Researcher: The target is a STAS domain-containing protein from Streptomyces, or possibly one domain of it: MTTSPDAEPHAASPSPGPRRTVRLALTGDLDHDTCGDLLRQVRLALREHEGAEELRLDCGELGAVDSMGLSTLLQIHREACRDGIGFRLDDIGPVLKRLLDLTGTYEHLHASQGPTTAADGQHP

The starting binder is a 93-residue minibinder: GEELKRLFREFFEMIFKTMKKLAIEKGFSPDEEEYIKKILKAMLEEFEEIIEEKIRRDDDGEKIIKLFYRFFDNFSDLLKEIIEIFKERRRRR

The predicted pose of the binder on its target:
């Protein structure tokens, strides 16, 4: 149990600190040339921020995405969900959205494990 | 060239074989098979465009062959995952 008073004094004491949001901005293309780097970056970021509650990938400056890029996003989502970490894609552009719609993966990737997306409201 | 066309043909044949194998193993309905074929076709067209661009940029042939095999492995895994997502969506939670 412990504790730790020697822990971060900035943190409130009543409970172990709540998990935090890890944010990564995706810039440039996410494709066969770059997907391995993204996967490695995400894994490192989650390792550096143990206790993360949510992972957000900002897609506002994301370029083209090929099927290997999509596969990487699905893998990241799967790894986050297995660890109980919510997953979000922020600022999705029309090119990525079209790929996600074509493959039927948009709702799957947007259905994060957090309460926010549970009310996505699309429960049939 | 000619070697790349042969590689594409072999790749398409293997991917279609994999899809048919999965359809039998998973008991897919005709709607599920058609959906998967659409996704597969779109991914294969994308792959052809990527390889054609790499050739146009005068990339190393060894690099292109390695990329070909990476796409093959990726397609197998991605196809399985899309099928899983598709079935989960239909089950409702």
């Amino acid at each position: 149990m412990t504790t730790s008073p020697d822990a971060e004094p900035h943190a409130a004491s009543p409970s172990p600190g709540p998990r935090r949001t890890v944010r990564l901005a995706l810039t440039g293309d996410l494709d066969h040339d770059t997907c391995g780097d993204l996967l490695r970056q995400v894994r490192l970021a989650l390792r550096e921020h143990e206790g993360a509650e949510e992972l957000r990938l900002d897609c506002g400056e994301l370029g083209a995405v090929d099927s290997m890029g999509l596969s990487t996003l699905l893998q990241i989502h799967r790894e986050a969900c297995r660890d109980g970490i919510g997953f979000r894609l922020d600022d999705i552009g029309p090119v990525l959205k079209r790929l996600l719609d074509l493959t039927g993966t948009y709702e799957h990737l947007h259905a994060s494990q957090g309460p926010t997306t549970a009310a996505d409201g699309q429960h049939p | 060239g000619e070697e790349l066309k042969r590689l594409f043909r072999e790749f398409f044949e293997m991917i279609f074989k994999t899809m048919k194998k999965l359809a039998i193993e998973k008991g897919f309905s005709p709607d599920e098979e058609e959906y998967i074929k659409k996704i597969l076709k779109a991914m294969l067209e994308e792959f052809e465009e990527i390889i054609e661009e790499k050739i146009r940029r005068d990339d190393d042939g060894e690099k292109i062959i390695k990329l070909f095999y990476r796409f093959f492995d990726n397609f197998s895994d991605l196809l399985k995952e899309i099928i899983e997502i598709f079935k989960e969506r239909r089950r409702r939670r």

Where do they meet?

Modeller: The binder's second and third helices cover a site running from the target's loop residues H32 and D66, across helical S67, M68, S71 and L74, to L102, T103 and H108. All structures and binding outcomes here are computer predictions, not measurements. Each design mutates the running best, initially the starting binder.

Researcher: What does E84I, on the third helix, do?

Modeller: It is predicted to be neutral. Neither glutamate nor isoleucine keeps a steady contact with the target. Elsewhere, binder I39 gains packing on target L102, while binder E46 loses hydrogen bonds to target S67. The starting binder stays.

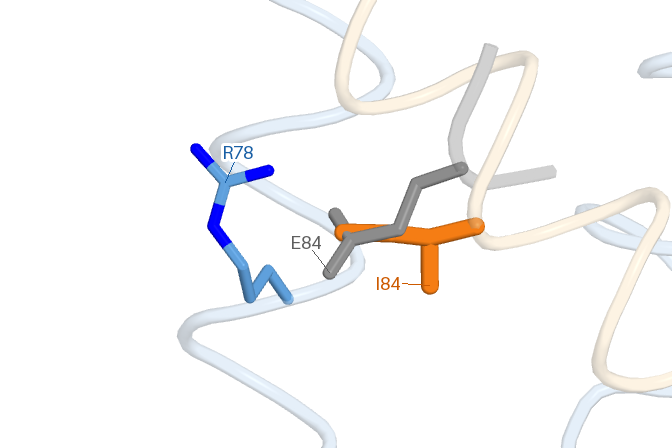
E84I near target R78, with the old side chain gray, the new one orange and the target blue. In every panel, a dashed line is a polar contact in that particular model; the discussion ignores those that don't recur across predictions.

Researcher: And I50S, R70Q and N74D together?

Modeller: They are predicted to be strongly deleterious, leaving no reliable placement for the binder. Its I50 packed against target H32 and D66, while its R70 and N74 flanked target M68 and hydrogen-bonded to the target's H32 backbone and S71, respectively. Smaller side chains and added negative charge may suit this patch poorly, but the three effects can't be separated.

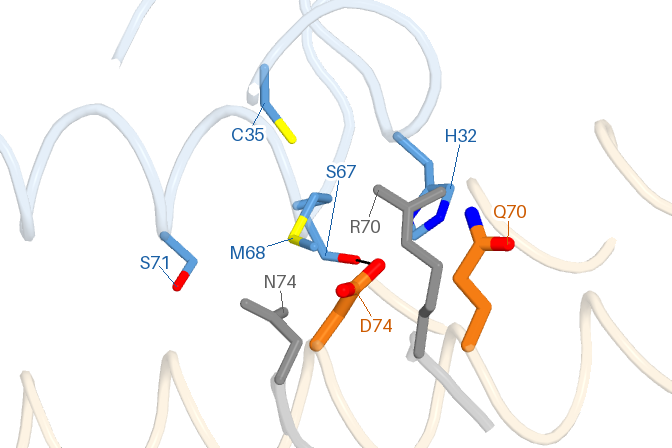
N74D and R70Q with target H32, C35, S67, M68 and S71.

Researcher: How about L78Y, on the third helix?

Modeller: That design is predicted to bind far worse. The leucine rested against target S71; with tyrosine, the complex is too uncertain to read. A large ring with a polar tip plausibly doesn't fit there.

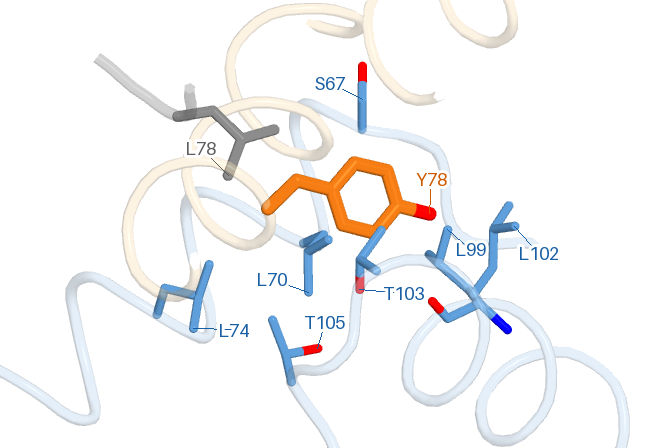
L78Y laid onto the earlier pose, with target S67, L70, L74 and T103.

Researcher: What about M43N, E81G and R89Q?

Modeller: They underperform badly in silico, with no dependable pose. Binder M43 and R89 only grazed the target, but E81 packed on target L74 and formed a salt bridge with target R78. Glycine can do neither and tends to destabilize helices, though the other mutations may contribute.

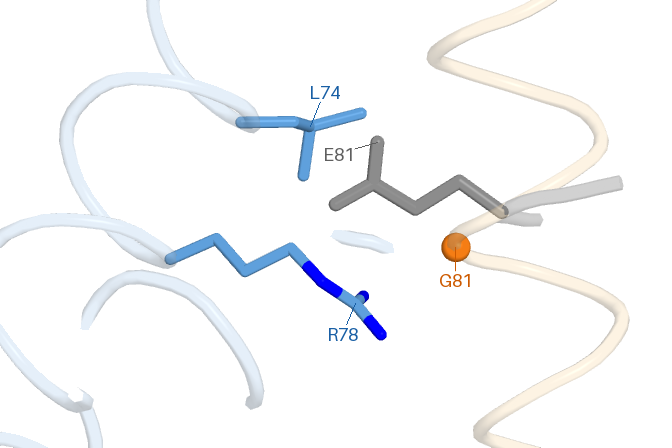
E81G laid onto the earlier pose, with target L74 and R78.

Researcher: And R70F alone?

Modeller: It is predicted to weaken binding greatly, and the pose becomes uncertain. The arginine lay against target M68 and donated a hydrogen bond to the target's H32 backbone. Phenylalanine offers packing but no donor, suggesting that a flexible, polar side chain fits better.

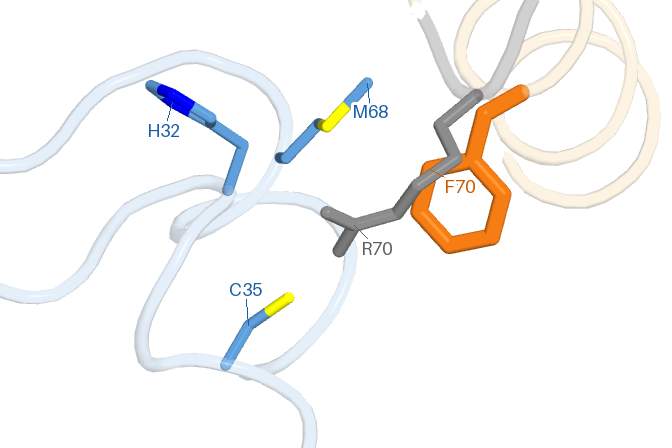
R70F with target H32, C35 and M68.

Researcher: What happens next door, with F71Y?

Modeller: It comes out ahead in the prediction and becomes the running best. The ring still packs on target H32 and M68, and now also on target D66, while tyrosine adds hydrogen bonds to H32 and D66. Binder K54 loses its hold on target H32, but supplying a hydroxyl to these polar loops seems to outweigh that.

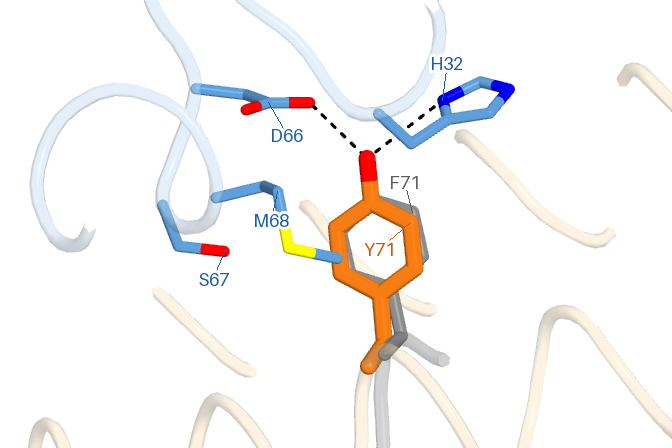
F71Y with target H32, D66, S67 and M68.

Researcher: Then A42H, I50L and I82L?

Modeller: The trio is predicted to be beneficial and is carried forward. On the second helix, histidine 42 packs against target L102, which alanine scarcely reached, and position 50 trades a light touch on target D66 for one on H32. On the third, leucine 82 keeps the packing on target T103. Binder Y35 and K38 also gain contacts with target T103 and L102, respectively. Fuller coverage of that patch may explain the gain, though no mutation is isolated.

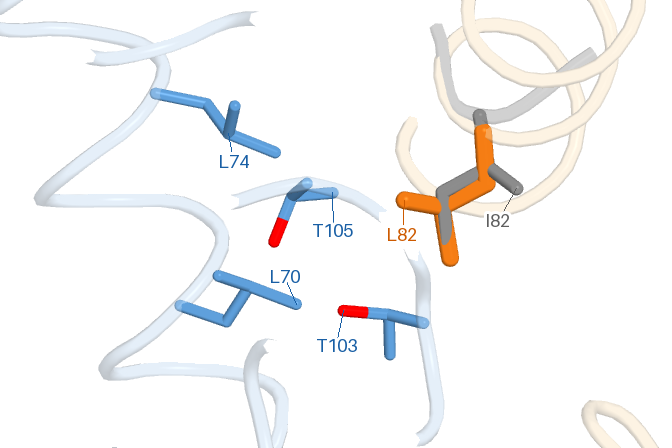
I82L with target L70, L74, T103 and T105.

Researcher: How do Y35F, L50S, L78K and E88P fare?

Modeller: They come out far behind in the prediction, without a trustworthy pose. Binder Y35 loses the hydroxyl that could bond to the target's T103 backbone, and lysine brings charge where binder L78 packed on target S67 and L70. Positions 50 and 88 made only light contact, although proline can disrupt a helix. Any of these could matter.

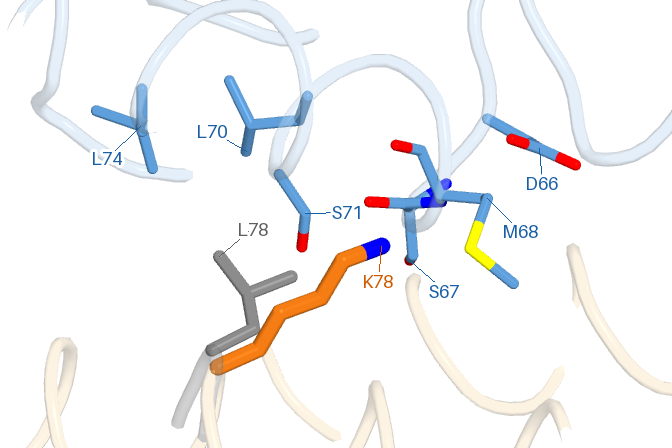
L78K laid onto the earlier pose, with target S67, L70, S71 and L74.

Researcher: And Y35F with H42K, L50M and I85K?

Modeller: This design is predicted to bind much worse, and its placement is unresolved. Lysines replace the binder residues that packed on target L102 and H108, perhaps bringing charge where it is unwelcome. Both this design and the previous one remove the Y35 hydroxyl and alter position 50, but neither tests those changes alone.

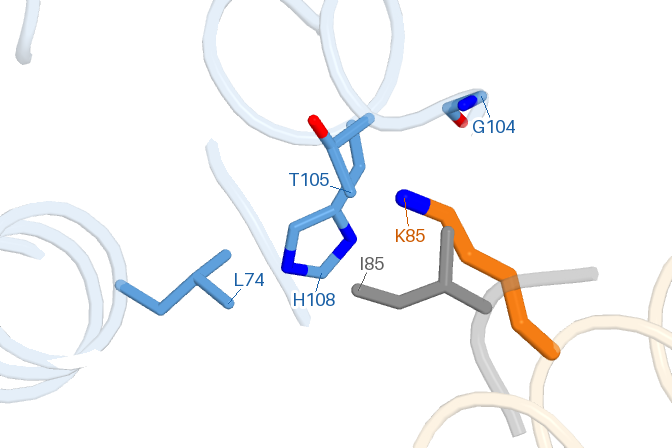
I85K laid onto the earlier pose, with target L74, G104, T105 and H108.

Researcher: What does L50A do by itself?

Modeller: It underperforms the running best in silico. Leucine only brushed target H32, and alanine makes no steady contact. Binder Y71 also loses a hydrogen bond to target H32 and its packing on target D66, so the leucine may help hold the tyrosine in place.

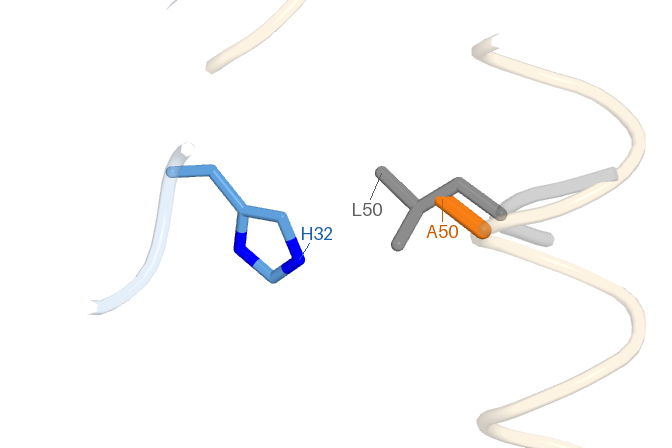
L50A with target H32.

Researcher: What about E46Q, E49R and F75I?

Modeller: They are predicted to strengthen binding, giving a new running best. Binder E46 hydrogen-bonded to target S67 but sat near the like charge of target D66. Uncharged glutamine still packs on D66 and bonds to the target's V65 backbone instead. Position 49 stays out of contact, while isoleucine 75 just reaches target S67. Binder N74 gains a hydrogen bond to that serine, and binder K54 a salt bridge to target D33. Relieved repulsion is a plausible cause, but the credit belongs to the set.

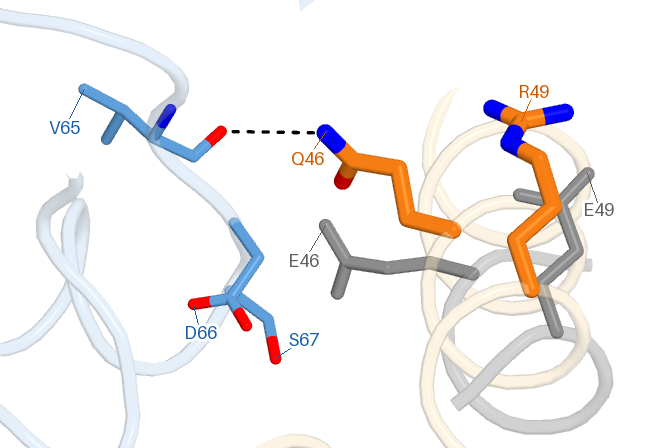
E46Q and E49R with target V65, D66 and S67.

Researcher: And K5W, M43L, E45G and K87L?

Modeller: That design outperforms the running best in silico and replaces it. Only position 43, on the second helix, holds a target contact, with leucine packing on target S67 as methionine did. Binder K54 loses its salt bridge. The contacts don't explain the improvement.

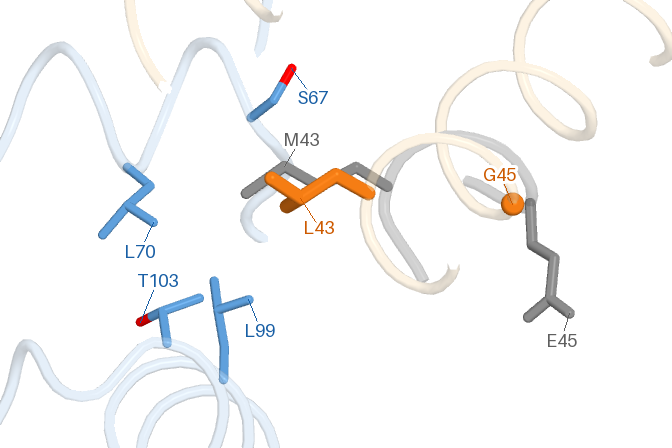
M43L and E45G with target S67, L70, L99 and T103.

Researcher: How does N74H, on the third helix, compare?

Modeller: It is predicted to be highly deleterious. Histidine keeps the packing on target S67 and M68 and the hydrogen bond to S67, but loses asparagine's bonds to the target's S71 and M68 backbone. Binder Y71 also lets go of target H32 and bonds to target S67. The bulkier ring appears to upset a network that a compact amide supports.

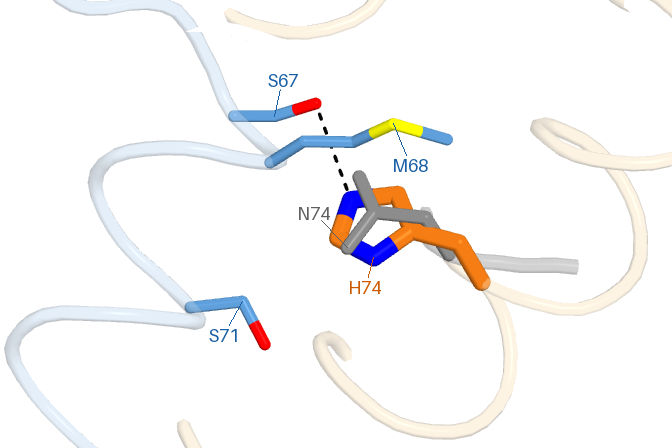
N74H with target S67, M68 and S71.

Researcher: What about L43F, L78I and E81P?

Modeller: Together they are predicted to bind worse. Phenylalanine 43 reaches further, adding target D66, L70, L99 and T103, and isoleucine 78 keeps target L70 while exchanging S67 for S71 and L74. However, proline 81 gives up the packing on target L74 and the salt bridge to target R78, and binder L82 leaves target T103. Those losses, or helix strain from proline, may outweigh the new packing.

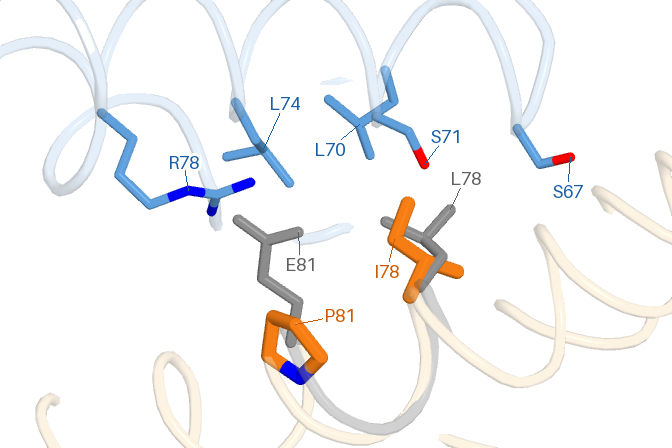
L78I and E81P with target S67, L70, S71, L74 and R78.

Researcher: And F11M, F28L and F72A?

Modeller: The set is predicted to be neutral, so the running best stands. These positions, in the first helix, a loop and the third helix, have no steady target contact before or after. That may be why the rings can go, though it says little about the binder's own stability.

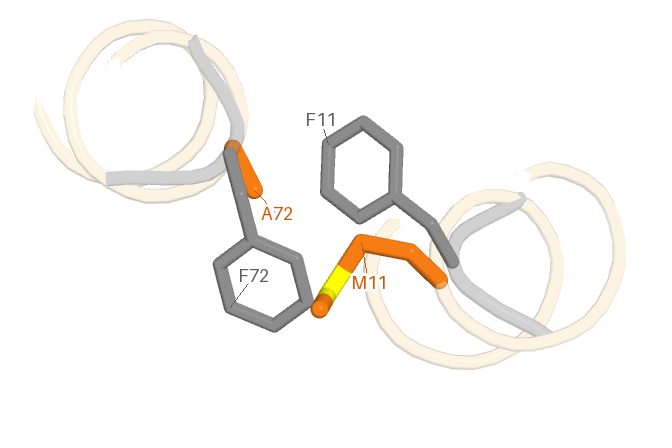
F11M and F72A, with no target residue close enough to draw.

Researcher: How about I39V, K54R, I85G and R89V?

Modeller: They are predicted to weaken binding sharply. Valine 39 keeps target T103 but loses L102. Glycine 85 only skims target H108, whereas isoleucine packed against both it and target L74. Positions 54 and 89 lose their faint contacts, and binder Y71 loses its bond to the target's H32 backbone. Thinner hydrophobic packing is a likely contributor.

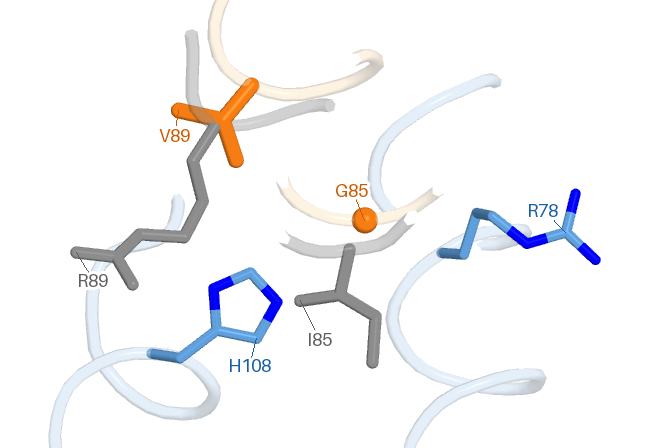
I85G and R89V with target R78 and H108, the old binder laid onto the new pose.

Researcher: What do K54Y, L67M, Y71I and R92K do?

Modeller: They fall far behind in the prediction, and no convincing pose emerges. Binder K54 and L67 touched target H32, while R92 had no steady contact. Isoleucine 71 lacks the ring and hydroxyl that engaged target H32, D66 and M68, making it the leading suspect, though it isn't tested alone.

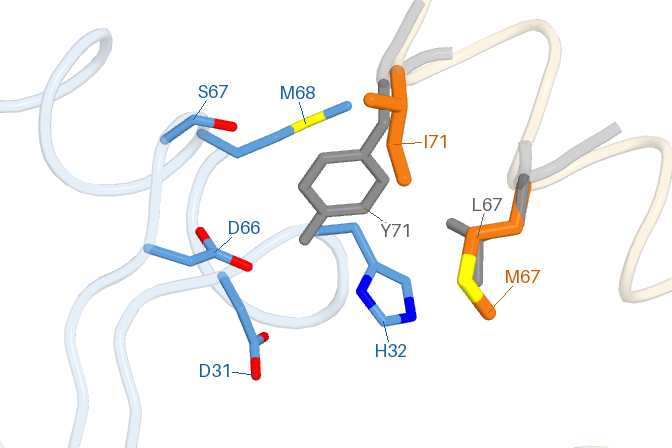
Y71I and L67M laid onto the earlier pose, with target H32, D66 and M68.

Researcher: And G61E, on the third helix?

Modeller: It leaves predicted binding about the same and isn't kept. Neither residue makes steady contact with the target, so the added charge probably has little to act on.

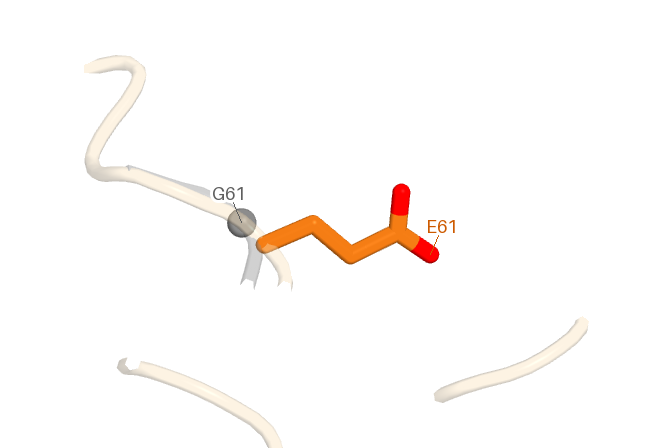
G61E, with no target residue close enough to draw.

Researcher: Which design is best overall?

Modeller: The one carrying K5W, A42H, M43L, E45G, E46Q, E49R, I50L, F71Y, F75I, I82L and K87L. It is predicted to bind far better than the start, with a confidently modelled interface.

Its sequence is: GEELWRLFREFFEMIFKTMKKLAIEKGFSPDEEEYIKKILKHLLGQFERLIEEKIRRDDDGEKIIKLFYRYFDNISDLLKELIEIFLERRRRR

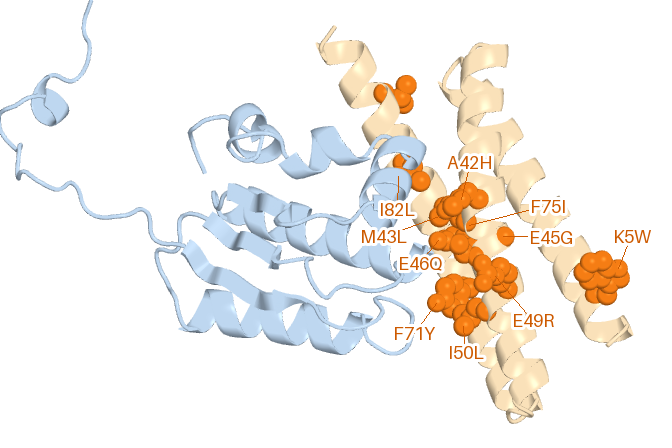
The final complex, with the target pale blue, the binder pale orange and side chains that differ from the start as orange spheres.

Researcher: So what does this target want from a binder?

Modeller: The predictions favor a polar network beside a hydrophobic patch. Single mutations give the clearest evidence: tyrosine at binder position 71 to engage target H32, D66 and M68; asparagine at 74 for target S67 and S71; arginine at 70 alongside target M68; leucine at 78 against target L70; and leucine over alanine at 50, by target H32.

Combined mutations point, less certainly, to uncharged glutamine at binder position 46 beside target D66, and glutamate at 81 opposite target R78. They also favor binder Y35, I39, H42 and L82 around target L102 and T103, and binder I85 against target L74 and H108.

The predictions argue against aromatic rings at binder positions 70, 74 and 78. More tentatively, they disfavor lysine or smaller side chains in the hydrophobic contacts, and glycine or proline along the third helix's binding face.